# Side-chain swaps in a minibinder against a DUF1499 domain-containing protein

The target was a bacterial DUF1499 domain-containing protein.

Target sequence: MMNILLAAFLLMSCTLERSEMLGIHNNKLSPCPSNPNCVCSDSHDEKHYIEPYRLKVEPHQGWEALKEVISSLPRTRIISVSSHYLHTEARSRIFRFVDDLEFQLRPQQRIIAVRSAARLGYYDFGVNRSRIEEIRHKLRIREVLQSAVESQ

Starting binder sequence: NLSPEELEEYFEEVREAIFDFIVFLGRYGGMALLLSEEKRKAYLEALFEMLPEAFEMFWEEAKRIVRRYLGGDDDEEVDEEVAKVIAEILF

All structures and effects on binding were computed, and none was measured.

## 1. Glu16 to Met, Ala17 to Glu, Phe24 to Arg and Gly26 to Arg

Relative to the starting design, these four swaps in the binder's first helix greatly weakened the predicted association. No reliable complex emerged. Originally, Glu16 formed salt bridges with target Arg75 and Arg93, Phe24 lay against target Phe95 and Phe97, and Gly26 shared a backbone hydrogen bond with target Tyr123. Charge pairing and aromatic packing may both have suffered, but no single swap could be blamed.

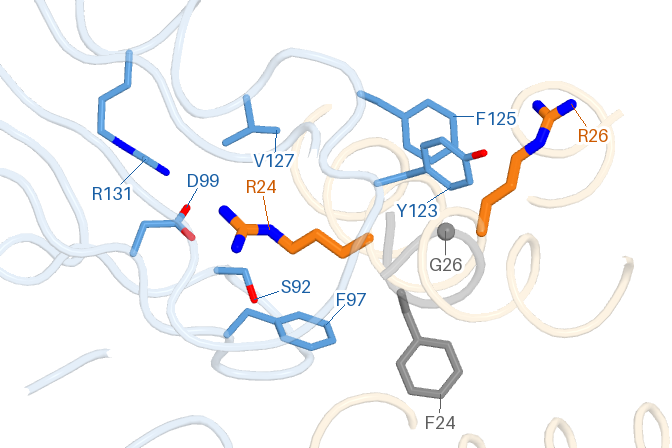
Phe24 to Arg and Gly26 to Arg overlaid on the earlier pose, with old side chains gray, new ones orange and target residues, including Phe97, Tyr123 and Phe125, blue. In every panel, a dashed line is a polar contact in that particular model; the text follows the consensus of the predictions, so the two can differ.

## 2. Gly26 to Ile

Predicted binding deteriorated sharply after Gly26 to Ile alone, and the binder could not be placed with confidence. Glycine's lack of a side chain probably let the first helix come close enough to bond with the backbone of target Tyr123. The starting design remained the current lead.

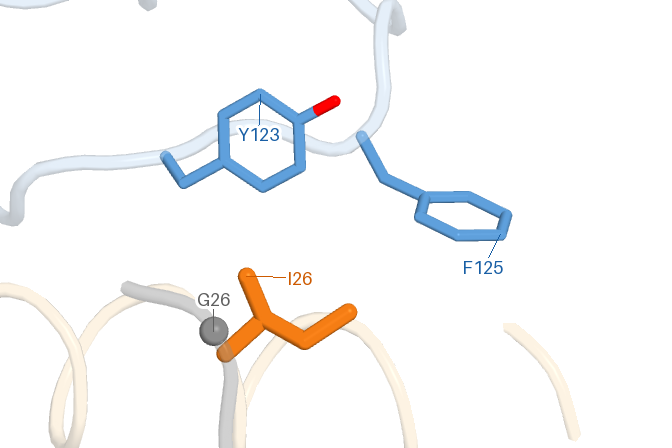
Gly26 to Ile beside target Tyr123 and Phe125.

## 3. Met50 to Ala

With Met50 to Ala in the second helix, the variant far outperformed the current lead in predicted binding and replaced it. Methionine had made no consistent contact, whereas alanine rested against target Leu6 and Phe9. Binder Val23, Phe24 and Tyr28 also gained contacts with target Phe97, Leu6 and Leu10, respectively. The smaller side chain apparently made room for the target's hydrophobic N-terminal segment.

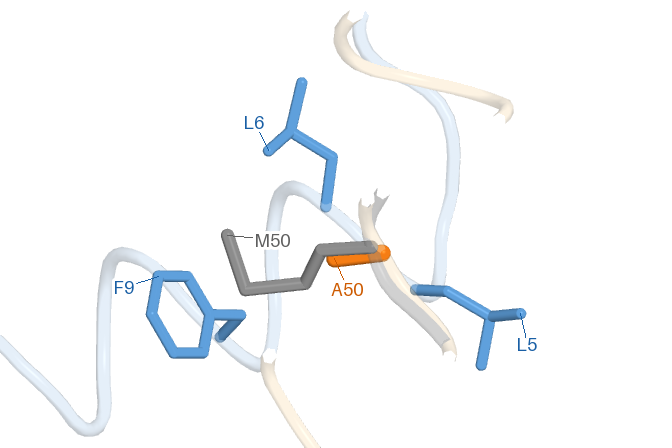
Met50 to Ala near target Leu5, Leu6 and Phe9, with the old binder overlaid on the new pose.

## 4. Asp20 to Trp

When the binder took on Asp20 to Trp, the result was a large predicted loss of binding. From the first helix, aspartate had hydrogen-bonded to target Ser92 and to the backbone of target Arg93, Ile94 and Phe95. Tryptophan touched target Ser92, Phe97 and Val127 but made none of those bonds, suggesting that nonpolar bulk could not replace a carboxylate at this loop.

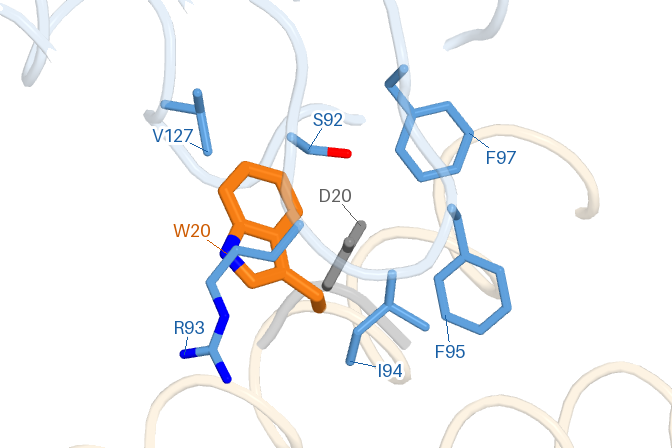
Asp20 to Trp with target Ser92 through Phe95, Phe97 and Val127.

## 5. Ile22 to Ala

Swapping Ile22 to Ala left a much weaker predicted binder. Isoleucine had pressed against target Phe125, which alanine only grazed, and the backbone bond between binder Gly26 and target Tyr123 disappeared. A large hydrophobic side chain here probably helped hold that target loop against the first helix.

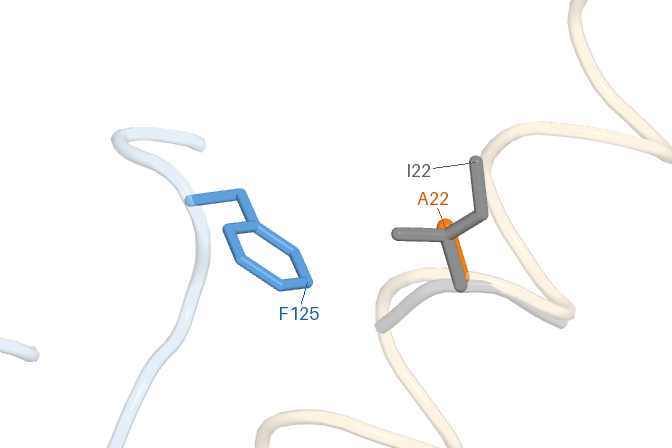
Ile22 to Ala beside target Phe125.

## 6. Phe24 to Tyr

For Phe24 to Tyr, the direction of predicted binding was downward. The ring still met target Phe95 and Phe97 but lost target Leu6. Binder Tyr28 lost target Phe9 and Ser13, while binder Val23 shifted from target Phe97 to Phe125. The added hydroxyl may have been poorly accommodated among these nonpolar neighbors.

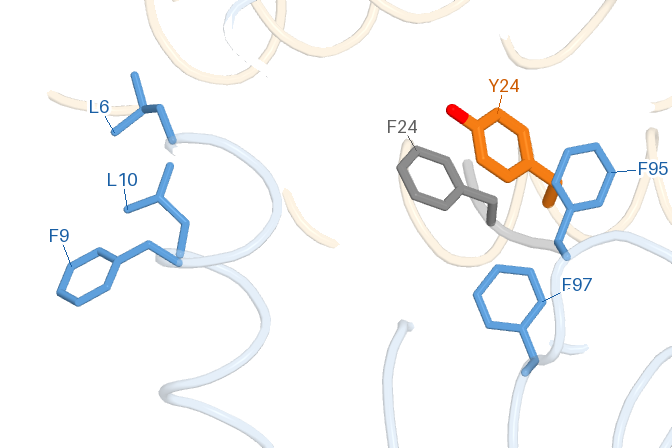
Phe24 to Tyr among target Leu6, Phe9, Leu10, Phe95 and Phe97.

## 7. Glu53 to Asp

Relative to the current lead, Glu53 to Asp did not appreciably alter the predicted association, and it was not retained. The shorter second-helix side chain still reached target Asn3 and Leu6 but gave up hydrogen bonds to the backbone of target Leu5 and Leu6. Those bonds seemingly contributed little.

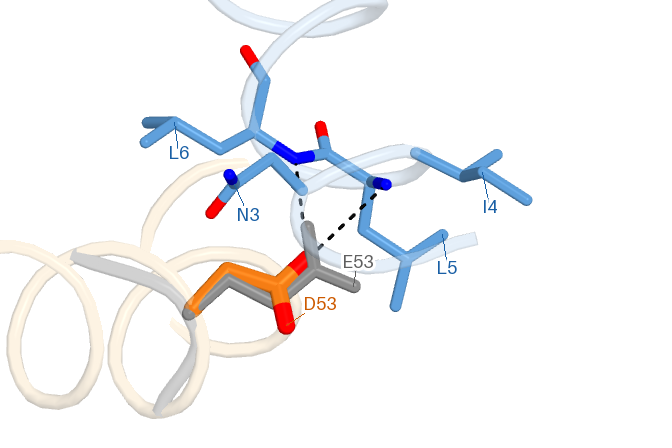
Glu53 to Asp near target Asn3 through Leu6.

## 8. Glu13 to Gln, Gly30 to Asp, Ala50 to Val and Ala54 to Glu

Modelled binding deteriorated greatly after these four swaps, with no dependable binding arrangement. In the current lead, Glu13 paired with target Arg93, Ala50 contacted target Leu6 and Phe9, and Ala54 contacted target Leu6 and Phe95. A charge in the nonpolar surroundings of position 54 was one plausible cause, although the step did not isolate it.

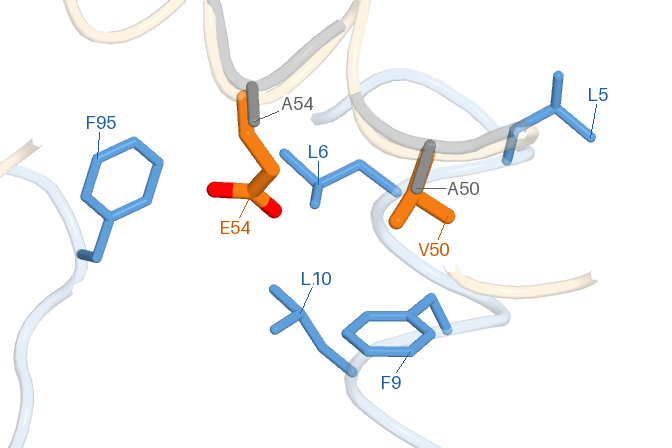
Ala54 to Glu and Ala50 to Val overlaid on the earlier pose near target Leu6, Phe9 and Phe95.

## 9. Tyr43 to Leu

Against the Tyr43 to Leu variant, the current lead was by far the better predicted binder. Tyrosine had reached from the second helix to target Phe9 and Met12, whereas leucine found no lasting partner. Binder Phe24 and Tyr28 also lost target Leu6 and Phe9, respectively, so the larger ring may have supported packing along the target's N-terminal segment.

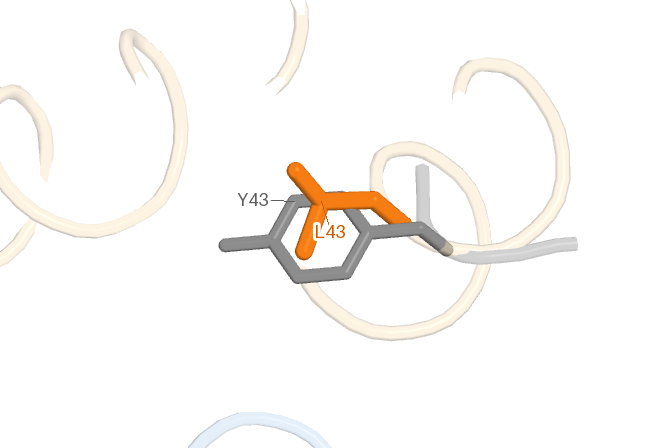
Tyr43 to Leu, with the old binder overlaid on the new pose and no target residue near enough to draw.

## 10. Phe24 to Tyr, Glu49 to Pro, Ala54 to Gly and Met57 to Lys

When the binder took on these swaps, the result was a large computed loss of binding and an uncertain pose. Phe24, Ala54 and Met57 had all contacted target Leu6 and Phe95. Tyr24 had already been unfavorable alone. In addition, proline and glycine could have destabilized the second helix, and lysine put a charge at a hydrophobic contact.

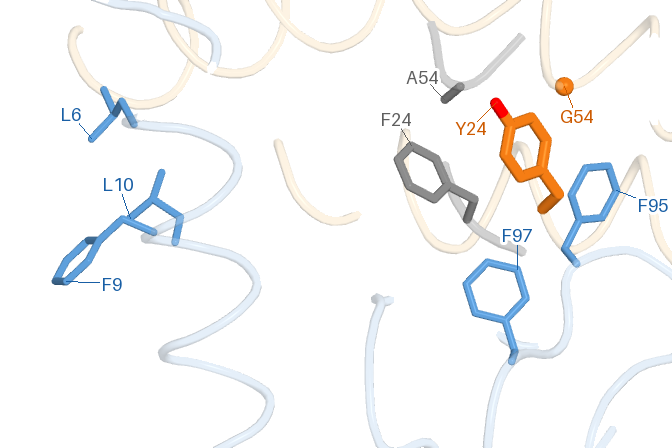
Phe24 to Tyr and Ala54 to Gly near target Leu6, Phe95 and Phe97.

## 11. Asp20 to Glu

Swapping Asp20 to Glu left a stronger predicted binder, which became the current lead and still carried Ala50. Glutamate preserved the hydrogen bonds to target Ser92 and the adjoining backbone, and extended packing from target Ile94 to the whole stretch from Ser92 to Phe95. That fuller fit may have outweighed the loss of binder Glu16's salt bridge to target Arg75 and binder Phe58's contact with target Ile94.

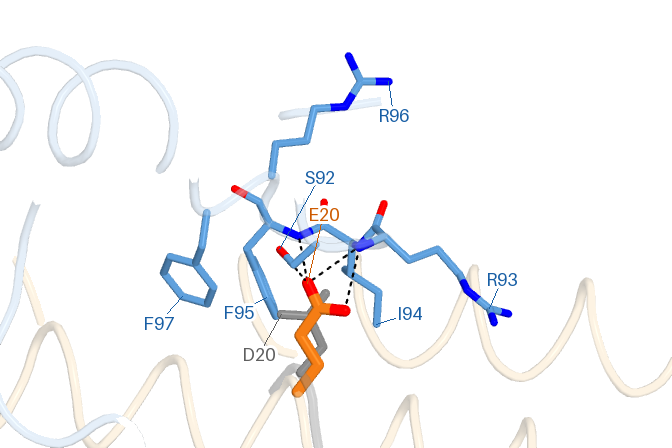
Asp20 to Glu beside target Ser92 through Phe97.

## 12. Glu20 to Asp, Ile22 to Phe, Val23 to Ser and Ala54 to Val

For these four swaps together, the direction of predicted binding was upward, and the variant became the current lead. The restored Asp20 kept the loop hydrogen bonds, and binder Glu16 regained target Arg75. Phe22 maintained packing with target Phe125, Ser23 traded contact with target Phe97 for a hydrogen bond to the backbone of target Asp124, and Val54 kept target Phe95 but lost Leu6. The new bond and the aromatic pairing were plausible contributors, but neither was tested alone.

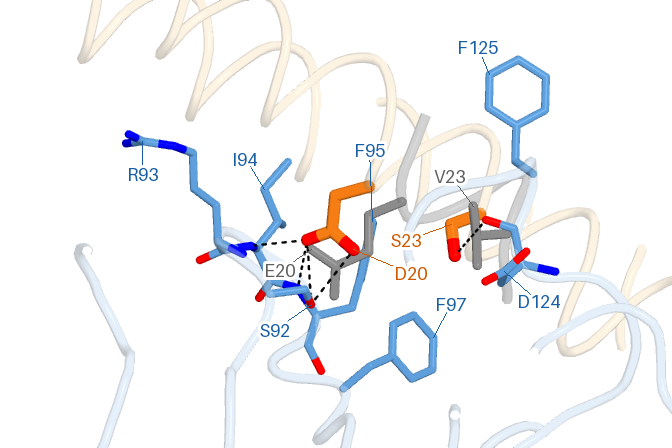
Glu20 to Asp and Val23 to Ser with target Ser92 through Phe95, Phe97, Asp124 and Phe125.

## 13. Ile65 to Leu

Relative to the current lead, Ile65 to Leu left the modelled association about the same and was not carried forward. This second-helix position largely lost contact with target Arg93, but binder Arg68 also ceased to crowd that like charge. The effects may have cancelled, or both may have been minor.

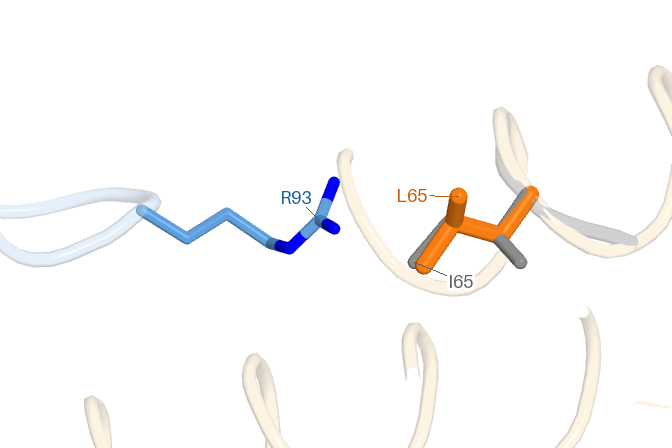
Ile65 to Leu near target Arg93, with the old binder overlaid on the new pose.

## 14. Glu61 to Leu

Predicted binding deteriorated steeply after Glu61 to Leu in the second helix. Leucine still lay against target Arg93 and Ile94 but could not form glutamate's salt bridge with the arginine. Binder Glu13 and Ile65 also stopped packing against that residue. The negative charge therefore appeared to be the important feature.

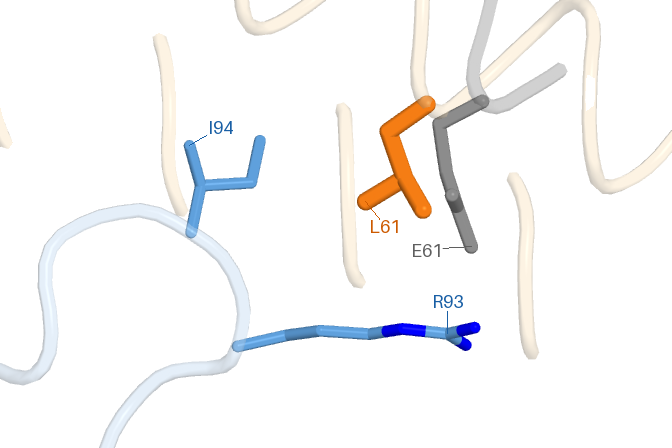
Glu61 to Leu beside target Arg93 and Ile94.

## 15. Ser23 to Ile

Against the Ser23 to Ile variant, the current lead was much the better predicted binder. Isoleucine gained contacts with target Phe97 and Val127 but forfeited the hydrogen bond to target Asp124, and binder Arg27 also lost contact with that aspartate. Since valine had been accommodated earlier, extra bulk may have compounded the loss of the hydroxyl.

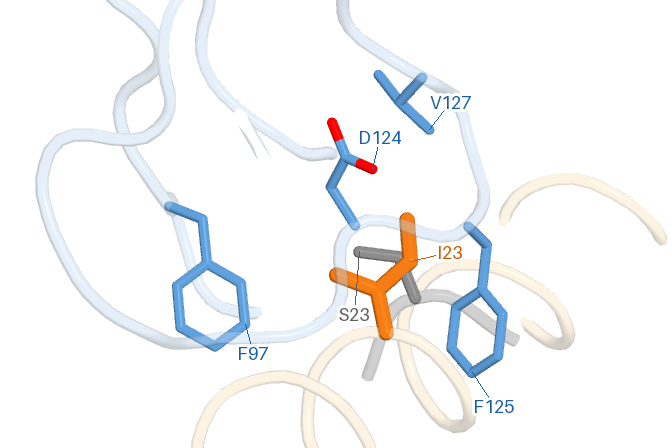
Ser23 to Ile among target Phe97, Asp124, Phe125 and Val127.

## 16. Phe24 to Tyr, Leu47 to Asn, Phe58 to Glu and Arg64 to Lys

When the binder took on these swaps, the result was a large predicted loss of binding, without a trustworthy model of the complex. Besides repeating the unfavorable Tyr24, the step put a charge where Phe58 had met target Ile94. Leu47 and Arg64 had no regular target partners, so the contacts could not explain any part they played.

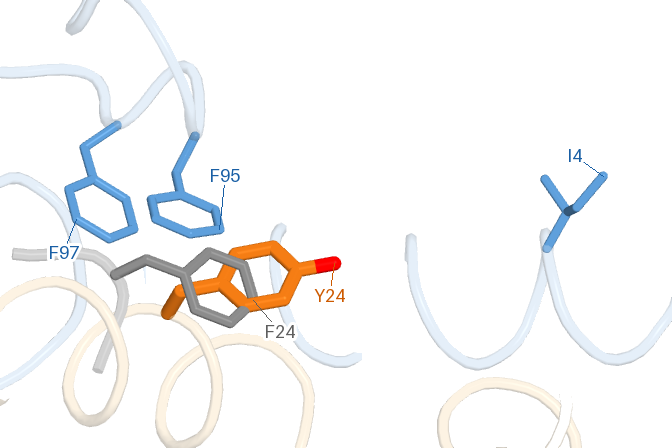
Phe24 to Tyr near target Ile4, Phe95 and Phe97.

## Final design and what the predictions favored

The best design came from step 12 and was predicted to bind far better than the start. It carried Ile22 to Phe, Val23 to Ser, Met50 to Ala and Ala54 to Val.

Final binder sequence: NLSPEELEEYFEEVREAIFDFFSFLGRYGGMALLLSEEKRKAYLEALFEALPEVFEMFWEEAKRIVRRYLGGDDDEEVDEEVAKVIAEILF

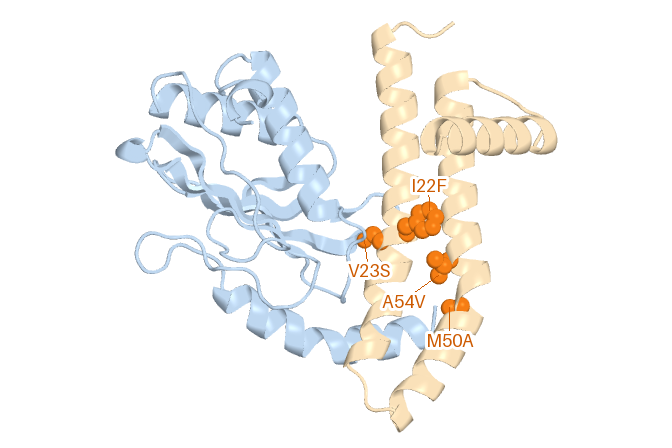
The final complex, with the target pale blue, the binder pale orange and side chains that differ from the start as orange spheres.

The predictions favored a binder that engaged two target loops. At the loop around target Arg93, they preferred Asp or Glu at binder position 20 for hydrogen bonds to the backbone, Glu61 for a salt bridge, and Phe over Tyr at position 24. Binder Glu13 and Glu16 added salt bridges, and Val54, Met57 and Phe58 covered target Ile94 and Phe95, although none of these was varied alone.

At the loop around target Tyr123, they favored a large hydrophobic residue at binder position 22, a small hydrogen-bonding serine at 23 and glycine at 26, next to the backbone bonds made by binder Arg27. Binder Ala50 and Tyr43 were also preferred, though their contacts with the target's N-terminal segment did not persist in the final model.

The predictions argued against tryptophan at binder position 20, isoleucine at 23 or 26, trimming position 22 and removing the charge at 61. Charged residues at the hydrophobic positions 24, 54, 57 and 58 also looked best avoided, although that evidence came only from combined swaps.